Riboflavin synthase, the bacterial enzyme that completes the synthesis of vitamin B2, presents a binder with a divided surface. One part is a helix near the chain's end, where greasy leucine, isoleucine and phenylalanine side chains sit among charged ones. The other is a set of loops and strands with exposed backbone, scattered charges and a few more apolar side chains. A binder must bury the grease without stranding the charges. Every structure and binding effect described here is computed; plausible as they may be, none has been measured.

The target's sequence: MFTGIIEEIGIVQEFNFVNGFGIIRVGCVNVLEGTKIGDSIATNGVCLTVKEISTNSFKAEVMGETLAKSNLGRLKTGDKLNLERALKLSDRLGGHIVSGHIDGVGKIISIKEESNGTWFTISAPKEVLKYIIYKGSIAIDGISLTVAYVDDLVFKVSVIPHTLDNTILPGKKMDSNVNLECDLVGKYIEKLFTGNKSNEEVESSNITMEFLKNSGF

The starting binder, a minibinder: GRSPEEDAREDREFLRRLKIVAKELKRELKREAMRVIADEIRRRGGPGGVSDEEVRRWLRLGKEYVKEEMKRFKEFAFARHEELKRARQ

A model of the two together, with the target as the first chain:
Amino acid sequence: MFTGIIEEIGIVQEFNFVNGFGIIRVGCVNVLEGTKIGDSIATNGVCLTVKEISTNSFKAEVMGETLAKSNLGRLKTGDKLNLERALKLSDRLGGHIVSGHIDGVGKIISIKEESNGTWFTISAPKEVLKYIIYKGSIAIDGISLTVAYVDDLVFKVSVIPHTLDNTILPGKKMDSNVNLECDLVGKYIEKLFTGNKSNEEVESSNITMEFLKNSGF
Amino acid sequence: GRSPEEDAREDREFLRRLKIVAKELKRELKREAMRVIADEIRRRGGPGGVSDEEVRRWLRLGKEYVKEEMKRFKEFAFARHEELKRARQ
Repeated sequence: MFTGIIEEIGIVQEFNFVNGFGIIRVGCVNVLEGTKIGDSIATNGVCLTVKEISTNSFKAEVMGETLAKSNLGRLKTGDKLNLERALKLSDRLGGHIVSGHIDGVGKIISIKEESNGTWFTISAPKEVLKYIIYKGSIAIDGISLTVAYVDDLVFKVSVIPHTLDNTILPGKKMDSNVNLECDLVGKYIEKLFTGNKSNEEVESSNITMEFLKNSGF
Repeated sequence: GRSPEEDAREDREFLRRLKIVAKELKRELKREAMRVIADEIRRRGGPGGVSDEEVRRWLRLGKEYVKEEMKRFKEFAFARHEELKRARQ
């Protein structure tokens, strides 16, 4: 588990693909302190297990499913990464928790700079957007942010300068891919309001009506 | 608009489903908290690596986390229900 507060910006030193998975070496300093082989480090919001530690880097393996379902599959040497060490129980379990398991990949389609923050408009698959709640939380490349707008096509976040200065967001451009992790609460809100939904399954809409009949309404 | 009887029926159905789904979410949140605790015990895998007091403290932190997340869930659920009722008028 992670907080969604980025501790360090790392750099891809090496990225190789081997028989269905990737091997990444990440240049970093701060997140190595107290880190052991077998520990987890969130990398753009993806939970990676440390396999090797060197003076100024760590290596991790990235499974093929993770490569396919995240922006890690397009990484190149020199790319910057948001890094966060896994939560320790000496920390409080407060606020929004980031699991490190990506729900999908979004694309930045607008960046608007303002005096008190920067607005990012992000398109995402419908299967991800359905979990996103106005004023809820979302992790974008491992950064926990508040949803300022959402519809069937896009969502928006407003990012304060402090978060910009301490993450890879300032380096993002139009069409950049971002890893998205939805809030578990948002997934259960969607479940609550669409649990008996059958619009895409018109032939099963009778199940919903039969339930109403059986309950005496 | 909807009749008062239709609104009351929709409110009862919402509350029934809220109870079921809230129970499911609470279970999932508890599972996640226990996973974090289990991982920390594993990281301290030396002889007698954790005390009973440490485990009890971690369990309290997990209960607080679940309580806070359930509060957020209920707040969003009621807000969404009221929005949907308003949109149907």

In the starting model, two binder helices share the work. Helix 1 lays Phe14, Val21 and Leu25 along the target's final helix, and its Arg43 pairs with the target's Asp39. Helix 2 places Phe73 and Phe76 against the target's Val185, Ile189 and neighbouring strand residues, while its Arg72 forms a salt bridge with the target's Asp183. Each candidate below is compared with the running best, which at first is this design.

The first candidate carries Arg12Phe/Phe14Glu/Glu28Gln, all on helix 1. Arg12 has no steady contact, Phe14 packs on the target's Phe193, and Glu28 lies against its Leu184. The variant's predicted engagement with the target likely fades, and the running best stands. The pose shifts: Phe12 reaches the target's Val202, Glu203 and Ser204, Glu14 touches nothing steadily, and Gln28 keeps Leu184. A charged side chain is probably a poor substitute for an aromatic one beside Phe193.

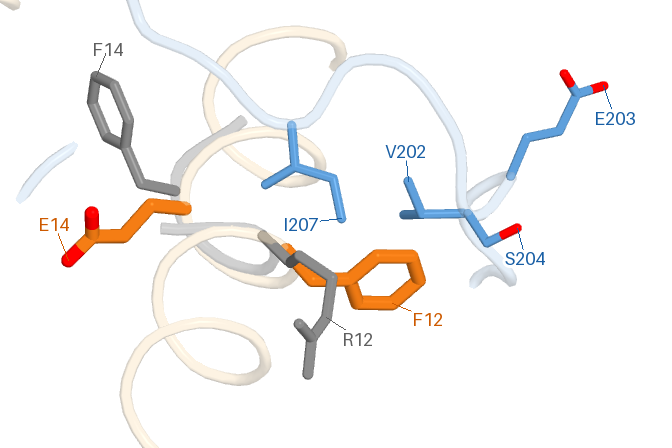
Arg12Phe and Phe14Glu near the target's Val202, Glu203, Ser204 and Ile207, with the old side chains gray, the new ones orange and the target blue. Here and below, any dashes link polar atoms that lie close in one sampled model; the description keeps to bonds found in a majority of the models.

The next candidate combines Asp11Gly/Glu28His/Tyr65Asn. Asp11 is free of the target, Glu28 packs on the target's Leu184, and Tyr65, on helix 2, covers its Leu93 and Ile97. Introduced into this binder, the three swaps are predicted to improve binding, and all are carried forward. His28 keeps Leu184 and adds packing and a hydrogen bond to the target's Tyr188, a plausible source of the gain. Asn65 keeps only Leu93, while the binder's Glu69 now packs on Ile97. The swaps' separate shares are unknown.

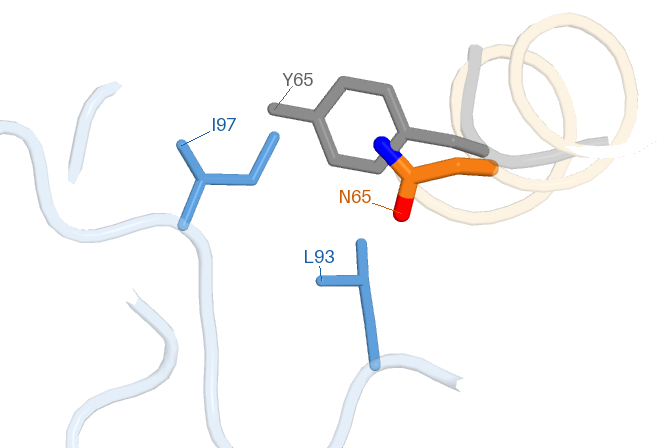
Tyr65Asn beside the target's Leu93 and Ile97.

Arg43Ala/Asn65Tyr/Phe76Leu follows. Arg43, late in helix 1, hydrogen-bonds to the backbone of the target's Gly34 and forms a salt bridge with its Asp39; Asn65 packs on Leu93; Phe76 fills a patch of Ile133, Lys135, Gly136 and Ile189. A quick pass suggests that the trio hurts predicted binding, so it is set aside. Ala43 makes no steady contact and Leu76 loses Ile133, although Tyr65 regains Ile97. The lost charge pairing offers a likely reason.

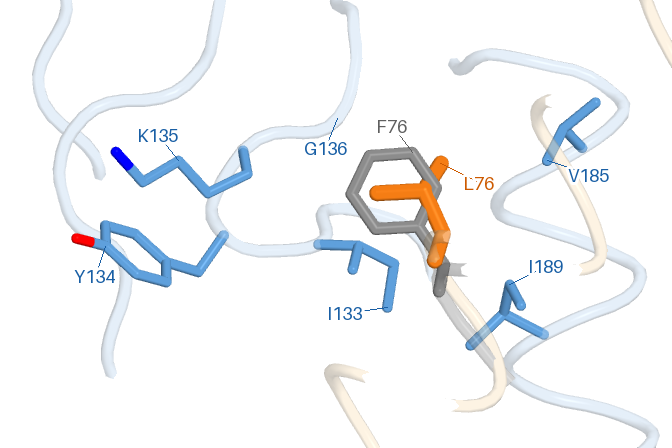
Phe76Leu against the target's Ile133, Tyr134, Lys135, Gly136, Val185 and Ile189.

Leu18Phe/Arg72Tyr alters one residue on each helix. Leu18 packs on the target's Leu192, and Arg72 holds Asp183 by a salt bridge. With both swaps, the binder is modelled as holding the target less firmly, and the running best is kept. Phe18 still covers Leu192, but Tyr72 only grazes Val185 in a shifted pose. Tyrosine carries no positive charge to answer Asp183, which may explain the decline.

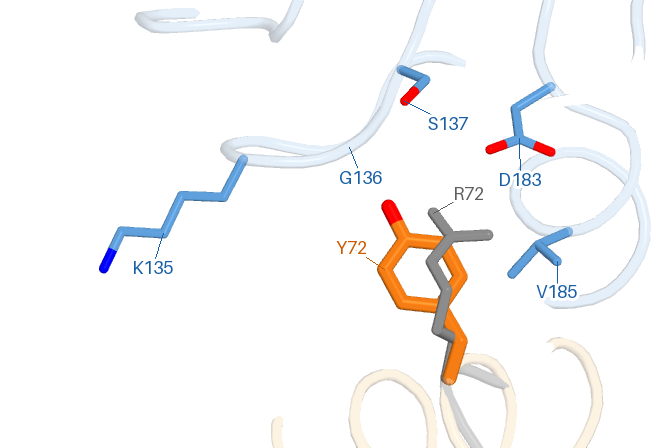
Arg72Tyr near the target's Lys135, Gly136, Ser137, Asp183 and Val185.

Leu61Trp/Glu69Phe/Phe76Thr redistributes bulk along helix 2. Leu61 lightly touches the target's Leu89, Glu69 packs on Ile97 despite lying near the like-charged Asp183, and Phe76 fills its usual patch. This variant's predicted engagement likely fades, and it is not adopted. Trp61 spreads over Leu87, Leu89 and Leu93, and Phe69 covers Ile97 and Val185, but Thr76 retains only Ile133 and Ile189. The new aromatic contacts apparently do not offset what is lost, perhaps because threonine is too small for the patch.

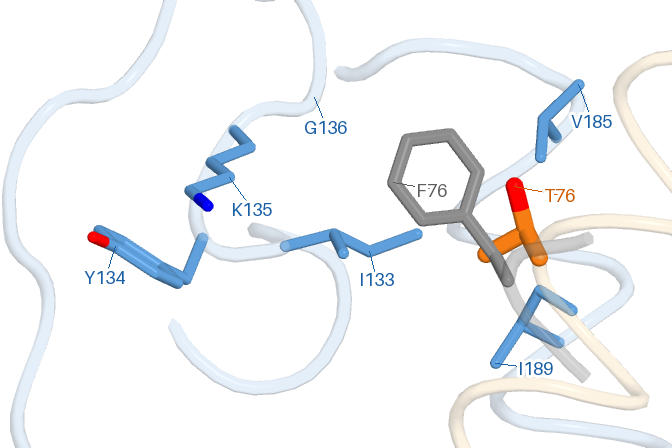
Phe76Thr against the target's Ile133, Tyr134, Lys135, Gly136, Val185 and Ile189.

Leu29Ile/Arg31Gln/Leu59Met is a quieter set. Leu29 brushes the target's Ile97 and Leu184; Arg31 and Leu59 have no steady contact. Introduced together, the swaps are predicted to have almost no effect on binding, and the running best remains. Ile29 touches the same two residues and the other positions stay free of the target, even though the pose moves. Isoleucine is as apolar as leucine, which fits the result.

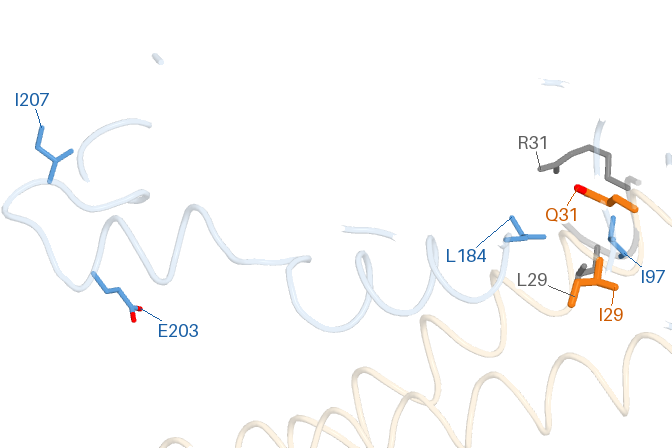
Leu29Ile and Arg31Gln near the target's Ile97, Leu184, Glu203 and Ile207.

Glu32Met/Asn65Tyr pairs a charge removal with the return of an aromatic. Glu32 packs on the target's Met1, and Asn65 on its Leu93. The pair seems, on a quick pass, binding-neutral in the model, and it is not carried forward. Met32 adds Ile97 to Met1, and Tyr65 also moves to Ile97, but Arg43 loses its hydrogen bond to Gly34. Apolar gains and polar losses may roughly cancel.

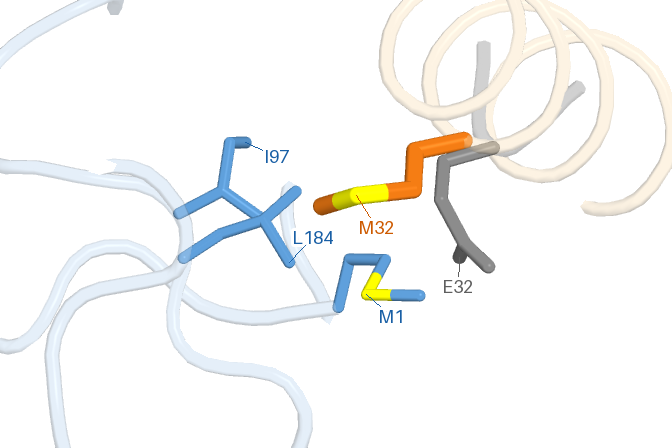
Glu32Met beside the target's Met1, Ile97 and Leu184.

Arg17His/Leu61Met/Phe73Ile touches both helices. Arg17 packs on the target's Leu192 and hydrogen-bonds to its backbone, Leu61 grazes Leu89, and Phe73 covers Val185, Tyr188 and Ile189. With these swaps, the binder is predicted to hold the target less firmly, and the running best stays. The pose shifts: His17 turns to Lys197, Met61 packs on Leu89, and Ile73 loses Tyr188. The smaller, non-aromatic side chain at 73 may contribute.

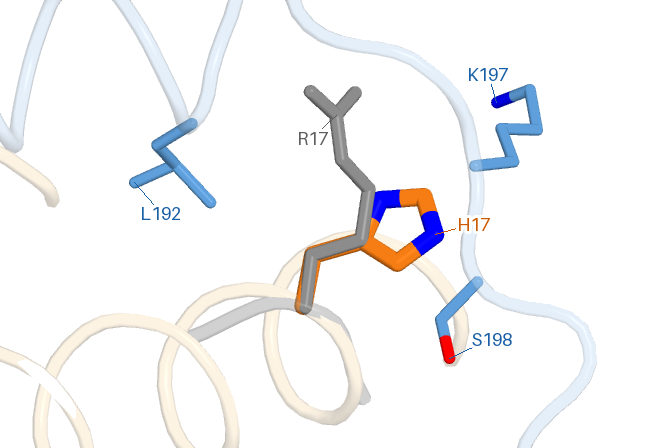
Arg17His near the target's Leu192, Lys197 and Ser198.

Leu29Ala/Arg72Leu trims one contact and removes a charge. Leu29 lightly touches the target's Ile97 and Leu184; Arg72 again holds Asp183. The variant's predicted engagement likely fades, so neither swap is kept. Ala29 reaches nothing steadily, Leu72 only grazes Val185, and in the shifted pose Asn65 loses Leu93. Leaving Asp183 without its positive partner is a reasonable explanation, though the shortened side chain at 29 could also matter.

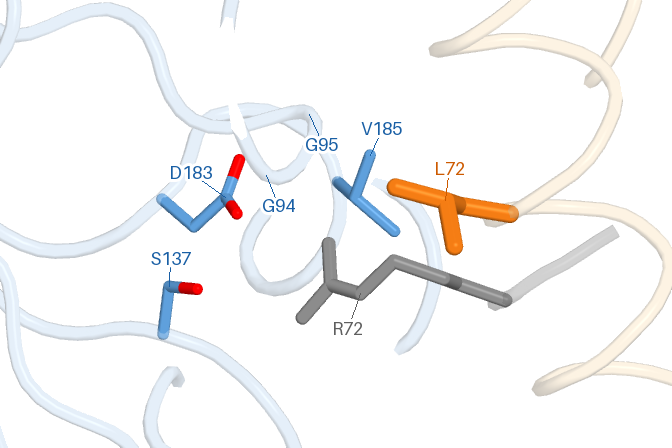
Arg72Leu near the target's Gly94, Gly95, Ser137, Asp183 and Val185.

Lys23Tyr/Val36Trp/Trp58Ile exchanges bulk between the helices. Lys23 has no steady contact, Val36 packs on the target's Met1 and Leu89, and Trp58 packs on Leu89. When introduced into this binder, the trio is predicted to leave binding about unchanged, and the running best stands. Trp36 adds Leu87 and a hydrogen bond to its backbone, Ile58 keeps Leu89, and Tyr23 only brushes Leu212 and Ser215. Why the added contacts bring no gain is not clear from the model.

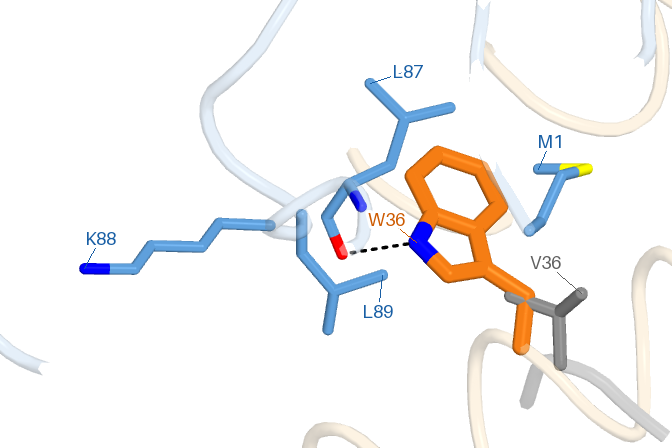
Val36Trp over the target's Met1, Leu87, Lys88 and Leu89.

Leu25His/Arg43Tyr/Leu61Phe comes next. Leu25 packs on the target's Leu184 and Tyr188, Arg43 holds Gly34 and Asp39, and Leu61 grazes Leu89. A quick pass suggests that these swaps hurt predicted binding badly, and they are dropped. His25 touches the same pair, Phe61 makes only light contacts, and Tyr43 barely reaches Lys36 and Asp39. Losing the salt bridge and placing a more polar ring in a greasy spot may both contribute.

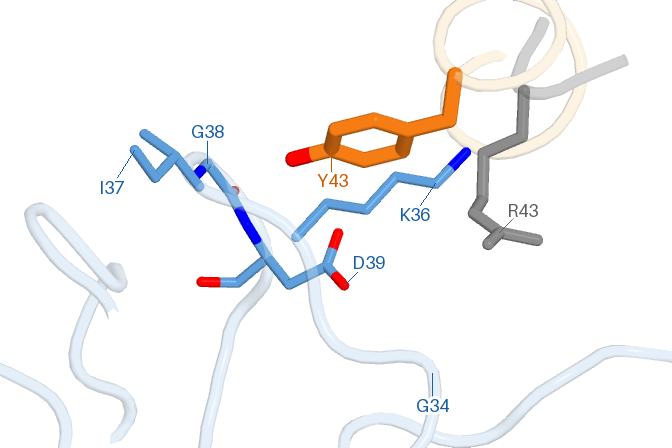
Arg43Tyr near the target's Gly34, Lys36, Ile37, Gly38 and Asp39.

Arg17Gly/Lys30Arg/Arg43Trp removes two arginines. Arg17 packs on and hydrogen-bonds to the target's Leu192, Lys30 is free of the target, and Arg43 makes its polar contacts with Gly34 and Asp39. With the three swaps, the binder is modelled as holding the target less firmly, and the running best is retained. Gly17 and Trp43 make only light contacts, and Arg30 makes none. Tryptophan's bulk does not replace arginine's charge beside Asp39, a likely part of the loss.

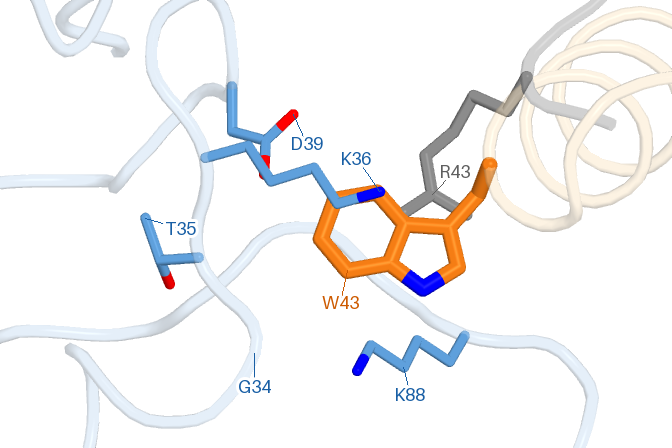
Arg43Trp near the target's Gly34, Thr35, Lys36, Asp39 and Lys88.

Glu40Ala/Leu59Arg changes a contact residue and one without steady contact. Glu40 packs on the target's Leu89. The variant's predicted engagement likely intensifies, and both swaps join the running best. Ala40 still packs on Leu89, Arg59 remains free of the target, and Asn65 gains a hydrogen bond to the backbone of Gly95, while Glu69 loses Ile97. A small apolar side chain may suit Leu89 better than a charged one, but the pair was not separated.

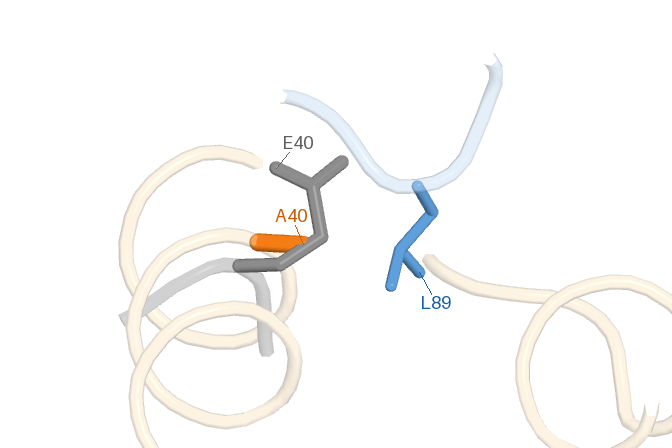
Glu40Ala beside the target's Leu89.

Val21Leu/Arg43Asn/Arg57Asn is built on this new running best. Val21 packs on the target's Tyr188 and Leu192, Arg43 holds Gly34 and Asp39, and Arg57 hydrogen-bonds to the backbone of Leu89 and Asp91. Introduced together, the swaps are predicted to impair binding, and none is kept. Leu21 adds Lys191, but Asn43 bonds instead to the backbone of Gly38, Asn57 only grazes Leu89, and Ala40 loses Leu89. Asparagine is shorter and uncharged, so it probably cannot do arginine's work at either site.

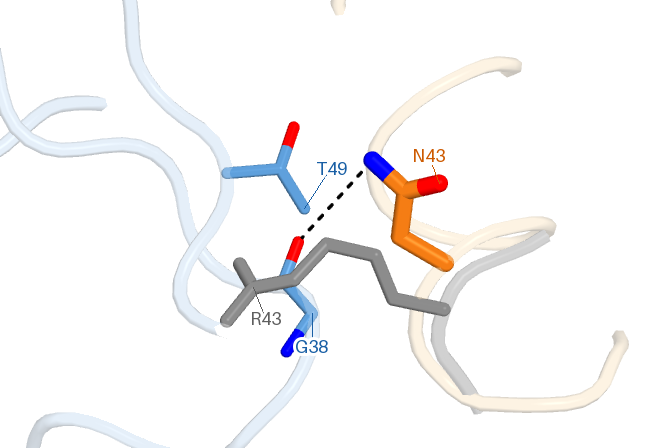
Arg43Asn near the target's Gly38 and Thr49.

Glu13Asn/Glu54Met/Gly62Val follows. Glu13 brushes the target's Asn196, Glu54 packs on Leu89, and Gly62 lightly touches Leu93. On a quick pass, the set seems to hurt predicted binding, and the running best remains. All three new side chains lack steady contact, and Asn65 loses its hydrogen bond to Gly95. Elsewhere, binder residues Met34, Ile37 and Val55 gain contacts with the target's Met209 or Phe217, evidently without compensating.

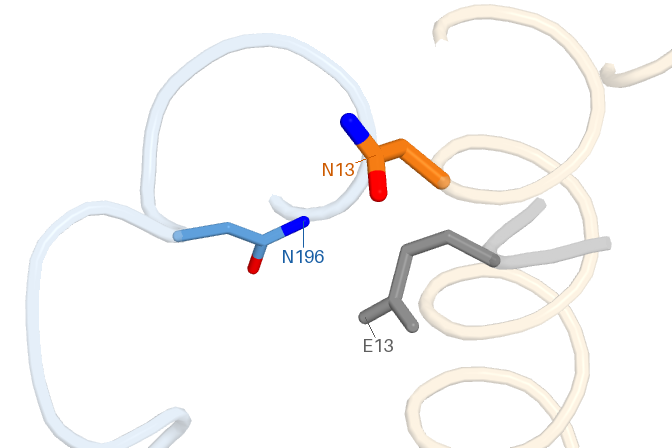
Glu13Asn near the target's Asn196.

Glu24Val/Glu54Gln/Arg72Phe removes three charges. Glu24 forms a salt bridge with the target's Lys191, Glu54 packs on Leu89, and Arg72 pairs with Asp183. With these swaps, the binder is predicted to hold the target far less firmly, and the running best stays. Val24 packs on Tyr188, Gln54 loses steady contact, and Phe72 covers Ile133, Lys135, Gly136 and Val185. Two salt bridges vanish, which probably outweighs the wider apolar contact.

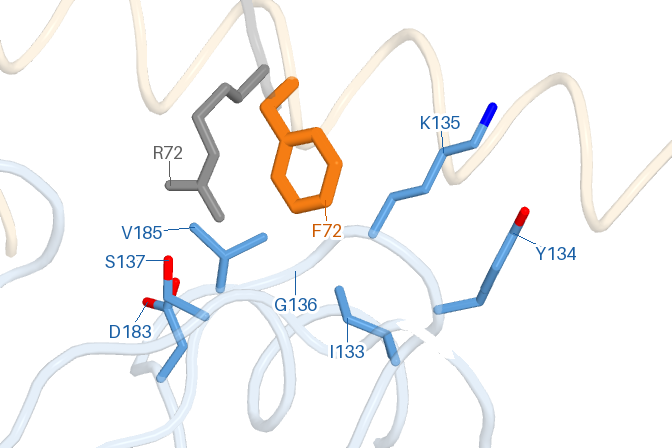
Arg72Phe against the target's Ile133, Tyr134, Lys135, Gly136, Ser137, Asp183 and Val185.

The last candidate is Asn65Asp/Phe76Tyr/Ala77Ser. Asn65 packs on the target's Leu93 and bonds to the backbone of Gly95, Phe76 fills its patch, now including Val185, and Ala77 brushes Ile189, Leu192 and Phe193. The variant's predicted engagement likely fades, and the swaps are rejected. Asp65 gains a salt bridge with Arg92 but loses Gly95, Tyr76 gives up Lys135 and Gly136, and Ser77 keeps its light touches. Added polarity against the apolar patch may be unfavourable.

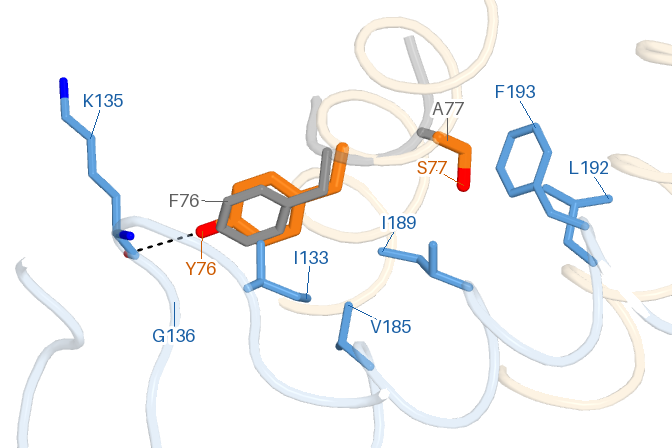
Phe76Tyr and Ala77Ser near the target's Ile133, Lys135, Gly136, Val185, Ile189, Leu192 and Phe193.

The overall best is therefore the starting design with Asp11Gly/Glu28His/Tyr65Asn and Glu40Ala/Leu59Arg, predicted to bind better than the start: GRSPEEDAREGREFLRRLKIVAKELKRHLKREAMRVIADAIRRRGGPGGVSDEEVRRWRRLGKENVKEEMKRFKEFAFARHEELKRARQ

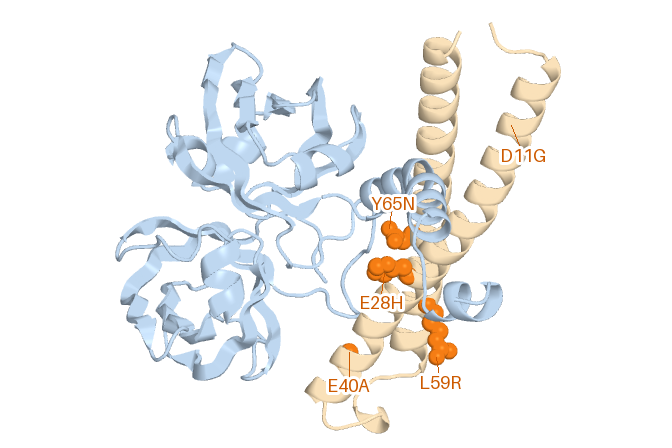
The whole final complex, with the target pale blue, the binder pale orange and the side chains that differ from the start shown as orange spheres.

Taken together, the predictions favor a binder that matches this target's charges and fills its greasy patches. Arginine at 43 and 72 faces Asp39 and Asp183, and every candidate replacing either one is predicted to be weaker, even when an aromatic brings new contacts. Glutamate at 24, opposite Lys191, looks similarly useful, on thinner evidence. Phenylalanine suits position 76, where leucine, threonine and tyrosine all appear in weaker candidates; aromatics at 14 and 73 and an apolar residue at 25 also seem worth keeping. Around the loops, Arg57 and Asn65 can reach exposed backbone, and a small apolar residue at 40 is compatible with Leu89. His28 offers both packing and a hydrogen bond to Tyr188. What the predictions advise against is trading a paired charge for bulk, or counting contacts as if all were equal. Since every candidate combines swaps, these remain tendencies, not isolated effects.